The target was a plasmid stabilization protein from Geoalkalibacter subterraneus.

Target sequence: MAHRIVWSPQALSDVEGIAEYIEQDSPFYARTVVARIVAATRNLVQFPMTGRVVPEMRDFAFREVFAFNYRIIYQVEETVVTIVAVVHGKRLLDTGCDE

Starting antibody Fv, with heavy (HC) and light (LC) chains each numbered sequentially: VH: QVQLQQSDAELVKPGASVKISCKASGYTFTIKLMHWVKQKPEQGLEWIGYINLNNGRAKYNEKFKGKATLTADKSSSTAYMQLNSLTSEDSAVYFCKMVGSRYWGQGTTLTVSS VL: DIVMTQSQKFMSTSLGNRVSVTCKASQNIGKSLAWFQQKPGQSPKTLIYSDGNDNSGVPDRFTGSGSGTDFTLTINNVQSEDLAEYFCQQYESAPLTFGGGTKLEIK

Modelled complex:
């Protein structure tokens, strides 16, 4: 019934990069954004299917919720929700390196 | 270019087991879920389940629990599906398909014949 | 399980015509629907998504529409290479489920 929330290394790095970018202009706003991102994941403990299917993935296992203009992308498994990435809403999900 | 290469067709006897492979190459997607689909003439397509190539965890359609076992070899980007206790109802073409991609494997025909 | 229904199993048409293949979901799936094409003797290929985003390599004469429970694949200016079976598939929830298919025949 309840899921554990786990943060991938990529998702943690994404949030850190977002915070560092915003801190250049407003340390207060950076903290507010981070807090909102973390808070947006709390509902997933009980309602992991509440987010929409990620448009780039088109797979039921990958969903997203929003905090401000940020997409919080997660994978739903049987007992675990893994936060996979946090990206700005105007940015397409980077699905891998083409290099 | 993404390619999915499946193992060759199999002709097996009832009660046996078979292991079908699907190797991904040219895939740049960091998230690697490999889905498996069964196609029988006149019965259409059925989803069997998926295997996550990154962590080896699988999810099954309830209809195929006990029939199919999904495994993966991360280092070779290869997914495997084992089908157990084969009957004529298992005779079908089996496809693999990667998440986020429109690419399907070429299919593996399984014929179960006494 | 979400049941996907394609009410027409066969359709016959002439070159240049417009055809519409329909698909109905047993419950609301938003826009989480894909159409795929399977030519005789070949594996399926994902053709288009209902969300309206095109995919490279698909002729413009193929369009997908609908949301919720009712979806349509429209093929304008039908060509001889369109001889195939067309399936819808929902990806909103597990288990993934497919329509029964519609075979398009070209006179």

All structures and binding effects here were predicted by a model, so experiments might show something different.

## Round 1: HC Leu33 and Gly100

With HC p.Leu33Phe/p.Gly100Arg, predicted binding was much weaker than for the starting design, which remained the baseline. HC Phe33 rested against target Phe62, as leucine had. In CDR-H3, where glycine had only grazed target Met57, arginine hydrogen-bonded to target Thr95 and the backbones of Glu56 and Cys97. However, LC Tyr91 lost its backbone hydrogen bond with target Phe60, which may have outweighed those gains.

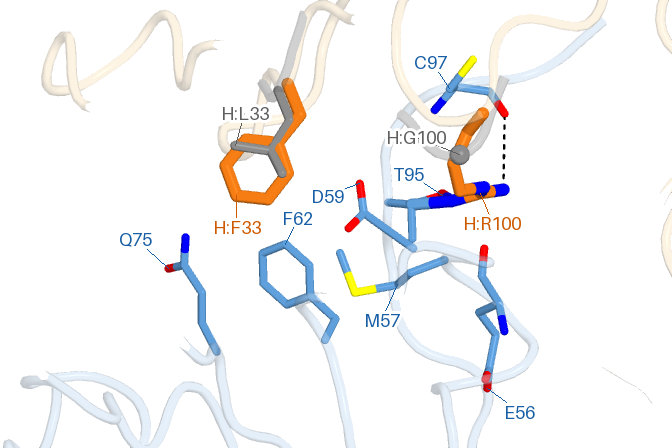
HC p.Leu33Phe/p.Gly100Arg, with old side chains in gray, new ones in orange, and target residues including Glu56, Phe62, Thr95 and Cys97 in blue. Dashes in these pictures mark polar contacts in a single prediction; some don't hold up in repeat predictions, and the text doesn't count them.

## Round 2: HC Phe29 and Arg57

HC p.Phe29Lys/p.Arg57Lys was predicted to be damaging and was dropped. HC Lys29 formed a salt bridge with target Asp94 but gave up the ring's packing against target Met57. In CDR-H2, the salt bridge from HC Arg57 to target Glu77 disappeared, perhaps because lysine lacks arginine's reach. Either substitution could have been responsible.

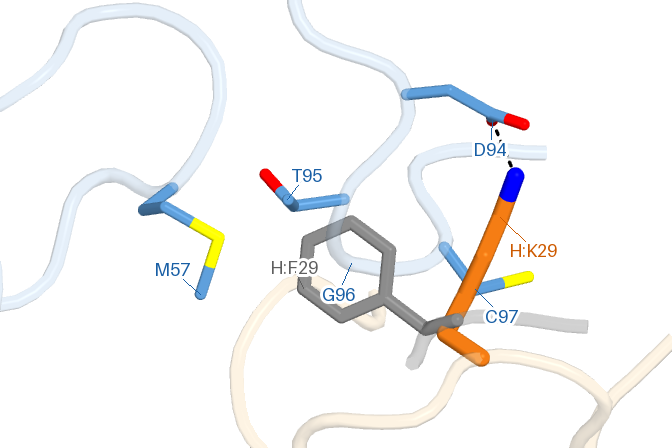
HC p.Phe29Lys with target Met57, Asp94, Thr95 and Gly96.

## Round 3: HC Thr28

HC p.Thr28Ser was predicted to be tolerated, with no clear gain, so the baseline kept threonine. This CDR-H1 residue only skimmed target Thr95 and Gly96, and serine still brushed the latter. The missing methyl group apparently contributed little.

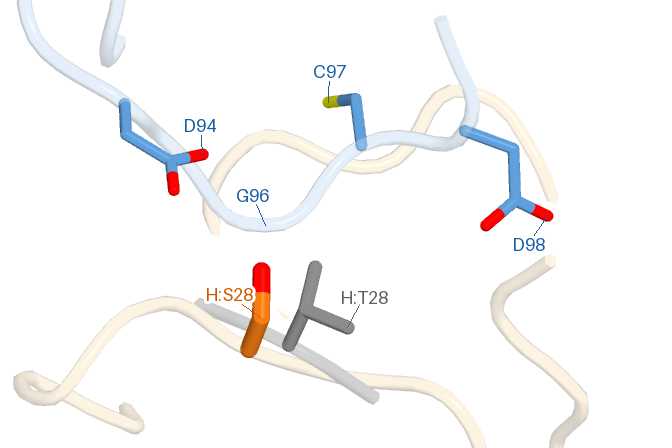
HC p.Thr28Ser with target Asp94, Gly96, Cys97 and Asp98.

## Round 4: LC Asp51 and Tyr91

The LC p.Asp51Gly/p.Tyr91Trp variant was predicted to bind far more weakly and was discarded. LC Asp51 had formed a salt bridge with target Arg58, while LC Tyr91 lay against target Val53 and Arg58. The variant could not be placed reliably on the target, so a lost charge pair and an oversized ring were only possible explanations.

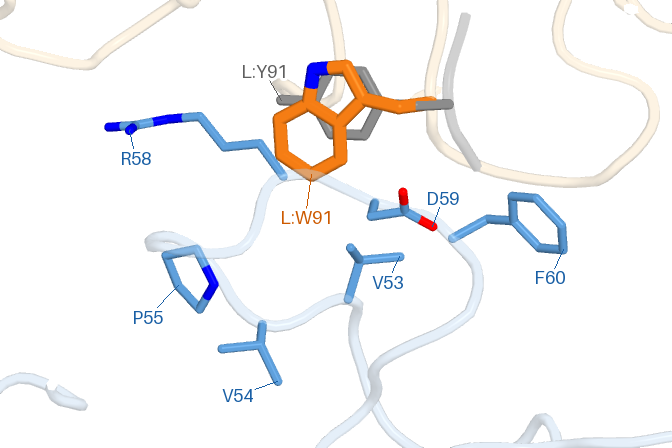
LC p.Tyr91Trp with target Val53, Arg58 and Phe60.

## Round 5: HC Tyr50

HC p.Tyr50Phe weakened predicted binding, and tyrosine stayed. The CDR-H2 ring still packed against target Phe60 and also met Ala61, while HC Asn55 gained a hydrogen bond to target Glu77. These contacts did not explain the decline, although the result suggested that the tyrosine hydroxyl mattered.

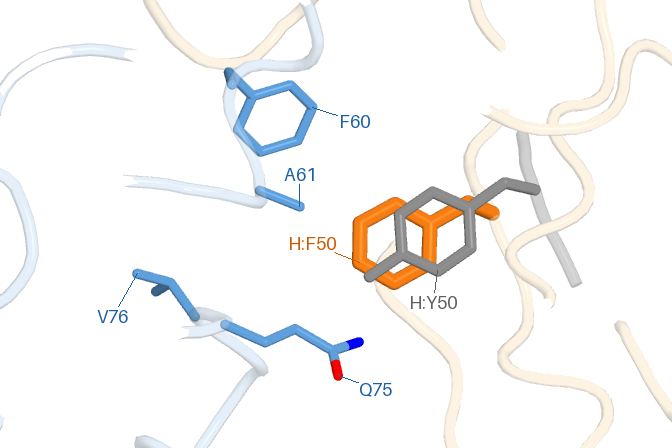
HC p.Tyr50Phe with target Phe60 and Ala61.

## Round 6: HC Ile31

HC p.Ile31Asn was predicted to be advantageous and entered the baseline. Isoleucine in CDR-H1 had packed against target Met57 and Phe62, whereas asparagine hardly reached Phe62. HC Phe29 also left target Met57. HC Asn55 gained a hydrogen bond to target Glu77, but that bond had also accompanied the decline in round 5, so the contacts left the improvement unexplained.

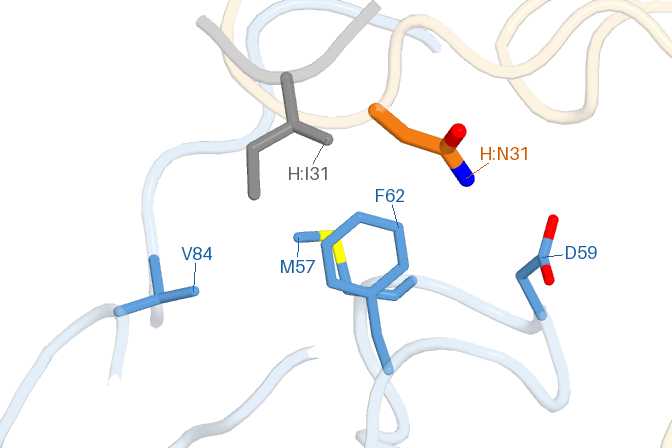
HC p.Ile31Asn with target Met57 and Phe62.

## Round 7: HC Tyr50 and LC Asp54

Predicted binding was far weaker with HC p.Tyr50Thr/LC p.Asp54Ile, and neither was kept. In the baseline, HC Tyr50 leaned on target Phe60 and LC Asp54 formed a salt bridge with target Arg58. Removing the ring, the charge or both plausibly did the harm, but no trustworthy structure emerged to show how.

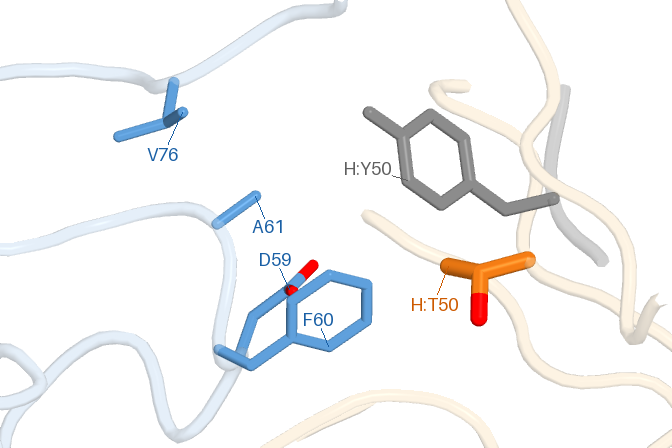
HC p.Tyr50Thr with target Asp59, Phe60 and Ala61.

## Round 8: HC Tyr27

HC p.Tyr27Arg left predicted binding essentially unchanged and was not adopted. Tyrosine had made only glancing contact with target Cys97, while arginine formed a salt bridge with target Asp94 and packed against Gly96. The cost of stripping water from the two charges may have cancelled their attraction.

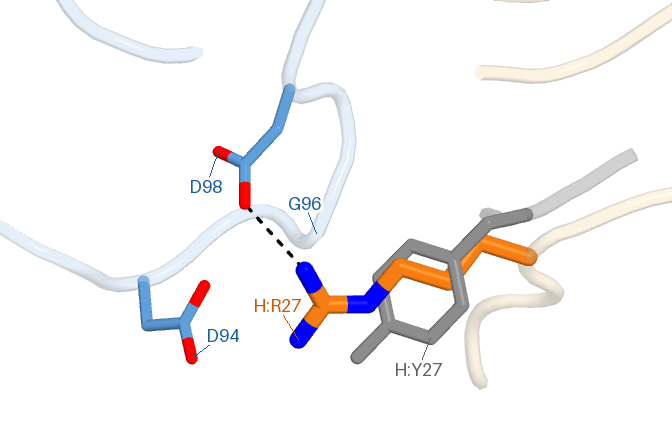
HC p.Tyr27Arg with target Asp94, Gly96 and Asp98.

## Round 9: HC Val99 and LC Ala94

The HC p.Val99Asn/LC p.Ala94Pro design was predicted to bind more tightly and became the baseline. Both positions kept their partners, with HC Asn99 against target Asp59 and LC Pro94 against target Phe60. A polar amide may suit the neighboring carboxylate better than valine does, and proline may stiffen CDR-L3 beside the target's ring. Their separate contributions were unknown.

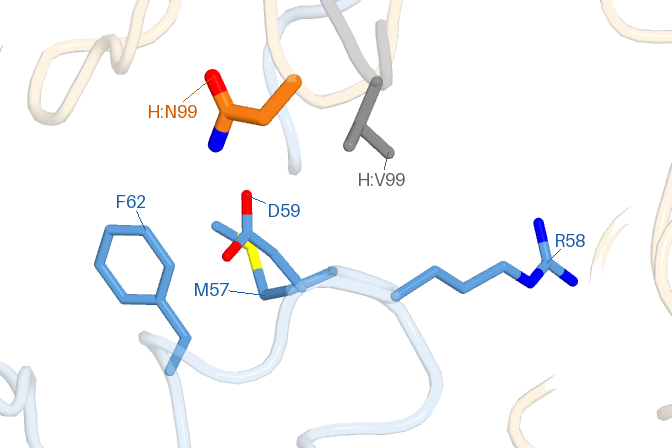
HC p.Val99Asn with target Met57, Arg58 and Asp59.

## Round 10: HC Asn99 and LC Pro94

HC p.Asn99Ile/LC p.Pro94Ala gave weaker predicted binding, so the baseline stood. Packing against target Asp59 and Phe60 persisted. By restoring a branched hydrocarbon at HC position 99 and alanine at LC position 94, this pair roughly reversed round 9, supporting the same reading without separating the two effects.

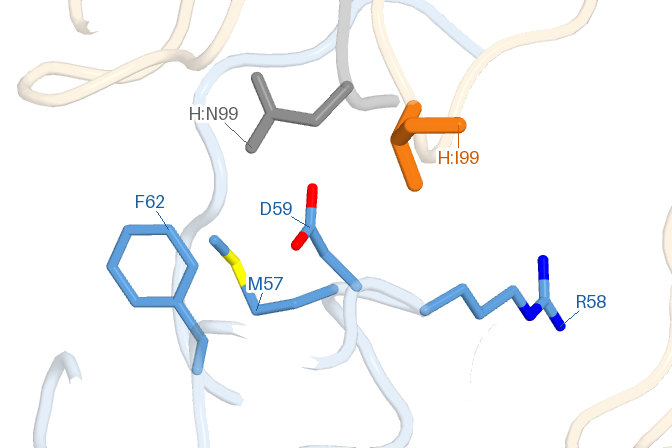
HC p.Asn99Ile with target Met57, Arg58 and Asp59.

## Round 11: HC Asn31 and LC Tyr49

The pair HC p.Asn31Arg/LC p.Tyr49Asn was predicted to be damaging and was set aside. HC Asn31 by now packed against target Phe62. Arginine kept that contact, reached target Val84 and hydrogen-bonded to Thr95. LC Asn49 still met target Arg58, but the salt bridge from LC Asp51 to that residue vanished. The tyrosine ring may have helped hold the target's arginine in place.

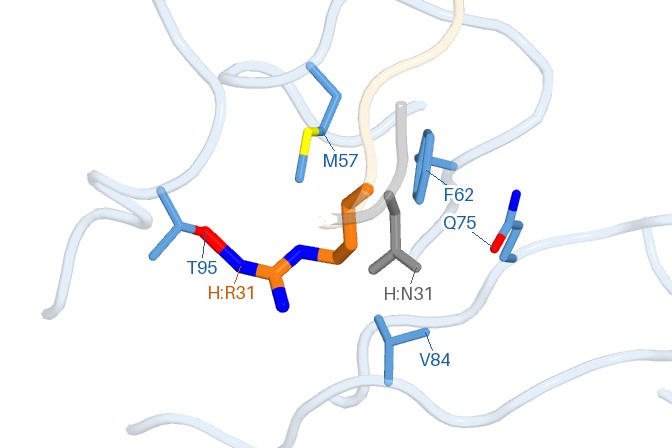
HC p.Asn31Arg with target Phe62, Val84 and Thr95.

## Round 12: LC Glu92

LC p.Glu92Gln was predicted to be tolerated, neither helping nor hurting, and the baseline retained glutamate. Glutamine lost the salt bridge to target Arg63 but preserved the backbone hydrogen bond to it, suggesting that this CDR-L3 charge was dispensable.

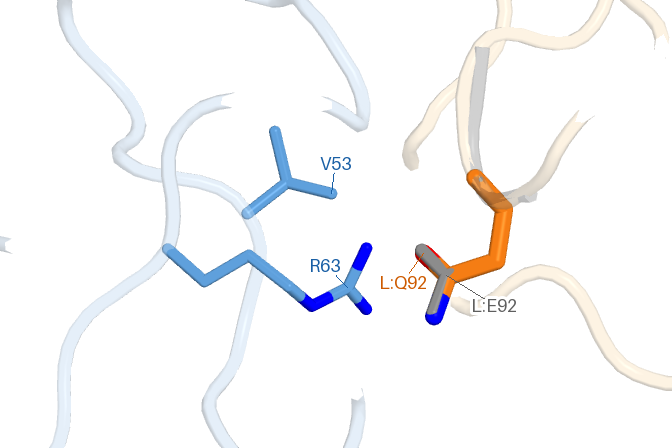
LC p.Glu92Gln with target Val53 and Arg63.

## Round 13: HC Tyr50 and LC Ser32

With HC p.Tyr50Trp/LC p.Ser32Ile, the antibody was predicted to bind more weakly, and both were dropped. HC Trp50 kept tyrosine's contacts with target Phe60 and Ala61 and added Glu77. LC Ile32 packed against target Val53, which serine had only grazed. The extra packing did not account for the loss, though every design that replaced HC Tyr50 had fared worse.

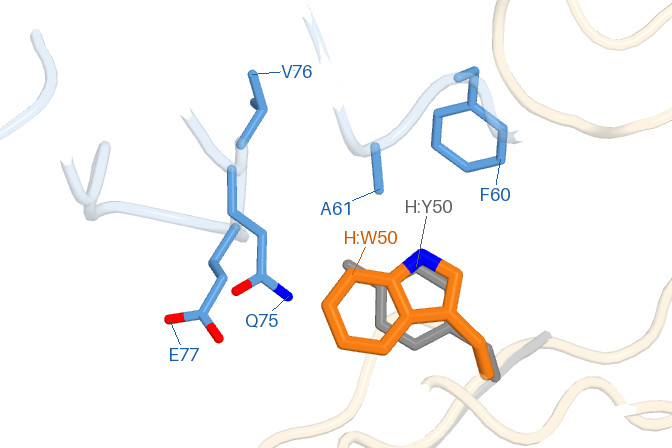
HC p.Tyr50Trp with target Phe60, Ala61 and Glu77.

## Round 14: LC Ser93 and Pro94

LC p.Ser93Glu/p.Pro94Val was predicted to be severely damaging and was rejected. LC Glu93, like serine, scarcely engaged the target, and LC Val94 still met target Phe60. Yet HC Trp47 and HC Lys59 both lost contact with that ring, and HC Asn55 lost its hydrogen bond to target Glu77. Altering CDR-L3 may have shifted how the target sat across both chains.

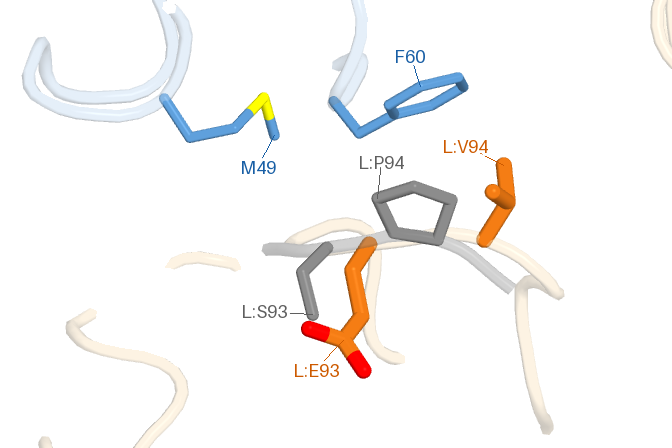
LC p.Ser93Glu/p.Pro94Val with target Met49 and Phe60.

## Round 15: HC Asn52 and LC Asp54

Predicted binding was stronger with HC p.Asn52Asp/LC p.Asp54Asn, and both were carried forward. HC Asn52 had only brushed target Gln75 and Glu77. Aspartate hydrogen-bonded to Gln75, despite sitting near the like charge of Glu77. LC Asp54 was by then marginal to target Arg58, and asparagine had no stable target partner. The new bond may have outweighed the repulsion, but neither substitution was tested alone.

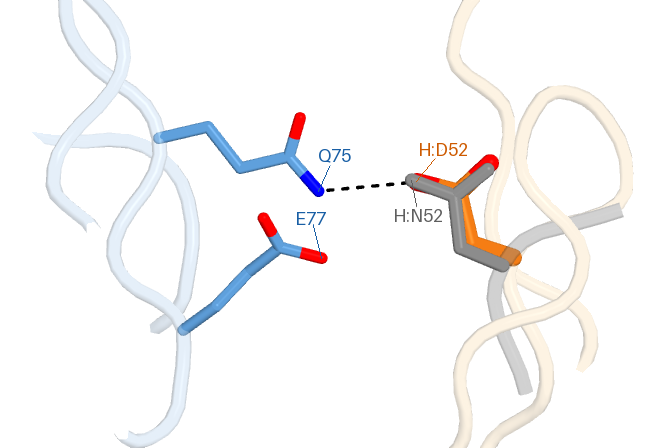
HC p.Asn52Asp with target Gln75 and Glu77.

## What the predictions favored

The round 15 design was the best overall and was predicted to bind far more tightly than the start. It carried HC p.Ile31Asn/p.Asn52Asp/p.Val99Asn and LC p.Asp54Asn/p.Ala94Pro.

Final sequence: VH: QVQLQQSDAELVKPGASVKISCKASGYTFTNKLMHWVKQKPEQGLEWIGYIDLNNGRAKYNEKFKGKATLTADKSSSTAYMQLNSLTSEDSAVYFCKMNGSRYWGQGTTLTVSS VL: DIVMTQSQKFMSTSLGNRVSVTCKASQNIGKSLAWFQQKPGQSPKTLIYSDGNNNSGVPDRFTGSGSGTDFTLTINNVQSEDLAEYFCQQYESPPLTFGGGTKLEIK

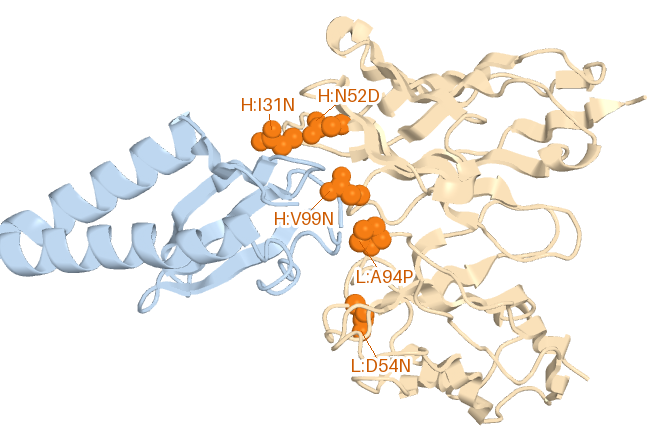
The final complex, with the target in pale blue, the binder in pale orange and side chains that differ from the start as orange spheres.

The predictions favored a binder built around the target loop from Arg58 to Phe60. Target Phe60 was best served by aromatic and aliphatic surfaces from HC Trp47, Tyr50 and Lys59 and LC Pro94 and Leu96, plus a backbone hydrogen bond from LC Tyr91. Target Arg58 was held by two rings, LC Tyr49 and Tyr91, and an acid, LC Asp51. Target Asp59 had polar partners in HC His35 and Asn99.

Around that core, the favored arrangement placed HC Leu33 against target Phe62, HC Asp52 at target Gln75, and HC Asn55 and Arg57 at target Glu77. Asparagine was preferred to isoleucine at HC position 31, the only gain traced to a single substitution, while LC position 92 accepted either an acid or an amide.

The predictions argued against replacing HC Tyr50, loosening the packing around target Phe60, or breaking the salt bridges made by LC Asp51 and HC Arg57, although much of that evidence came from paired substitutions. Long, positively charged side chains reaching toward target Asp94 through Cys97 added contacts, but no design that introduced one was predicted to bind more tightly.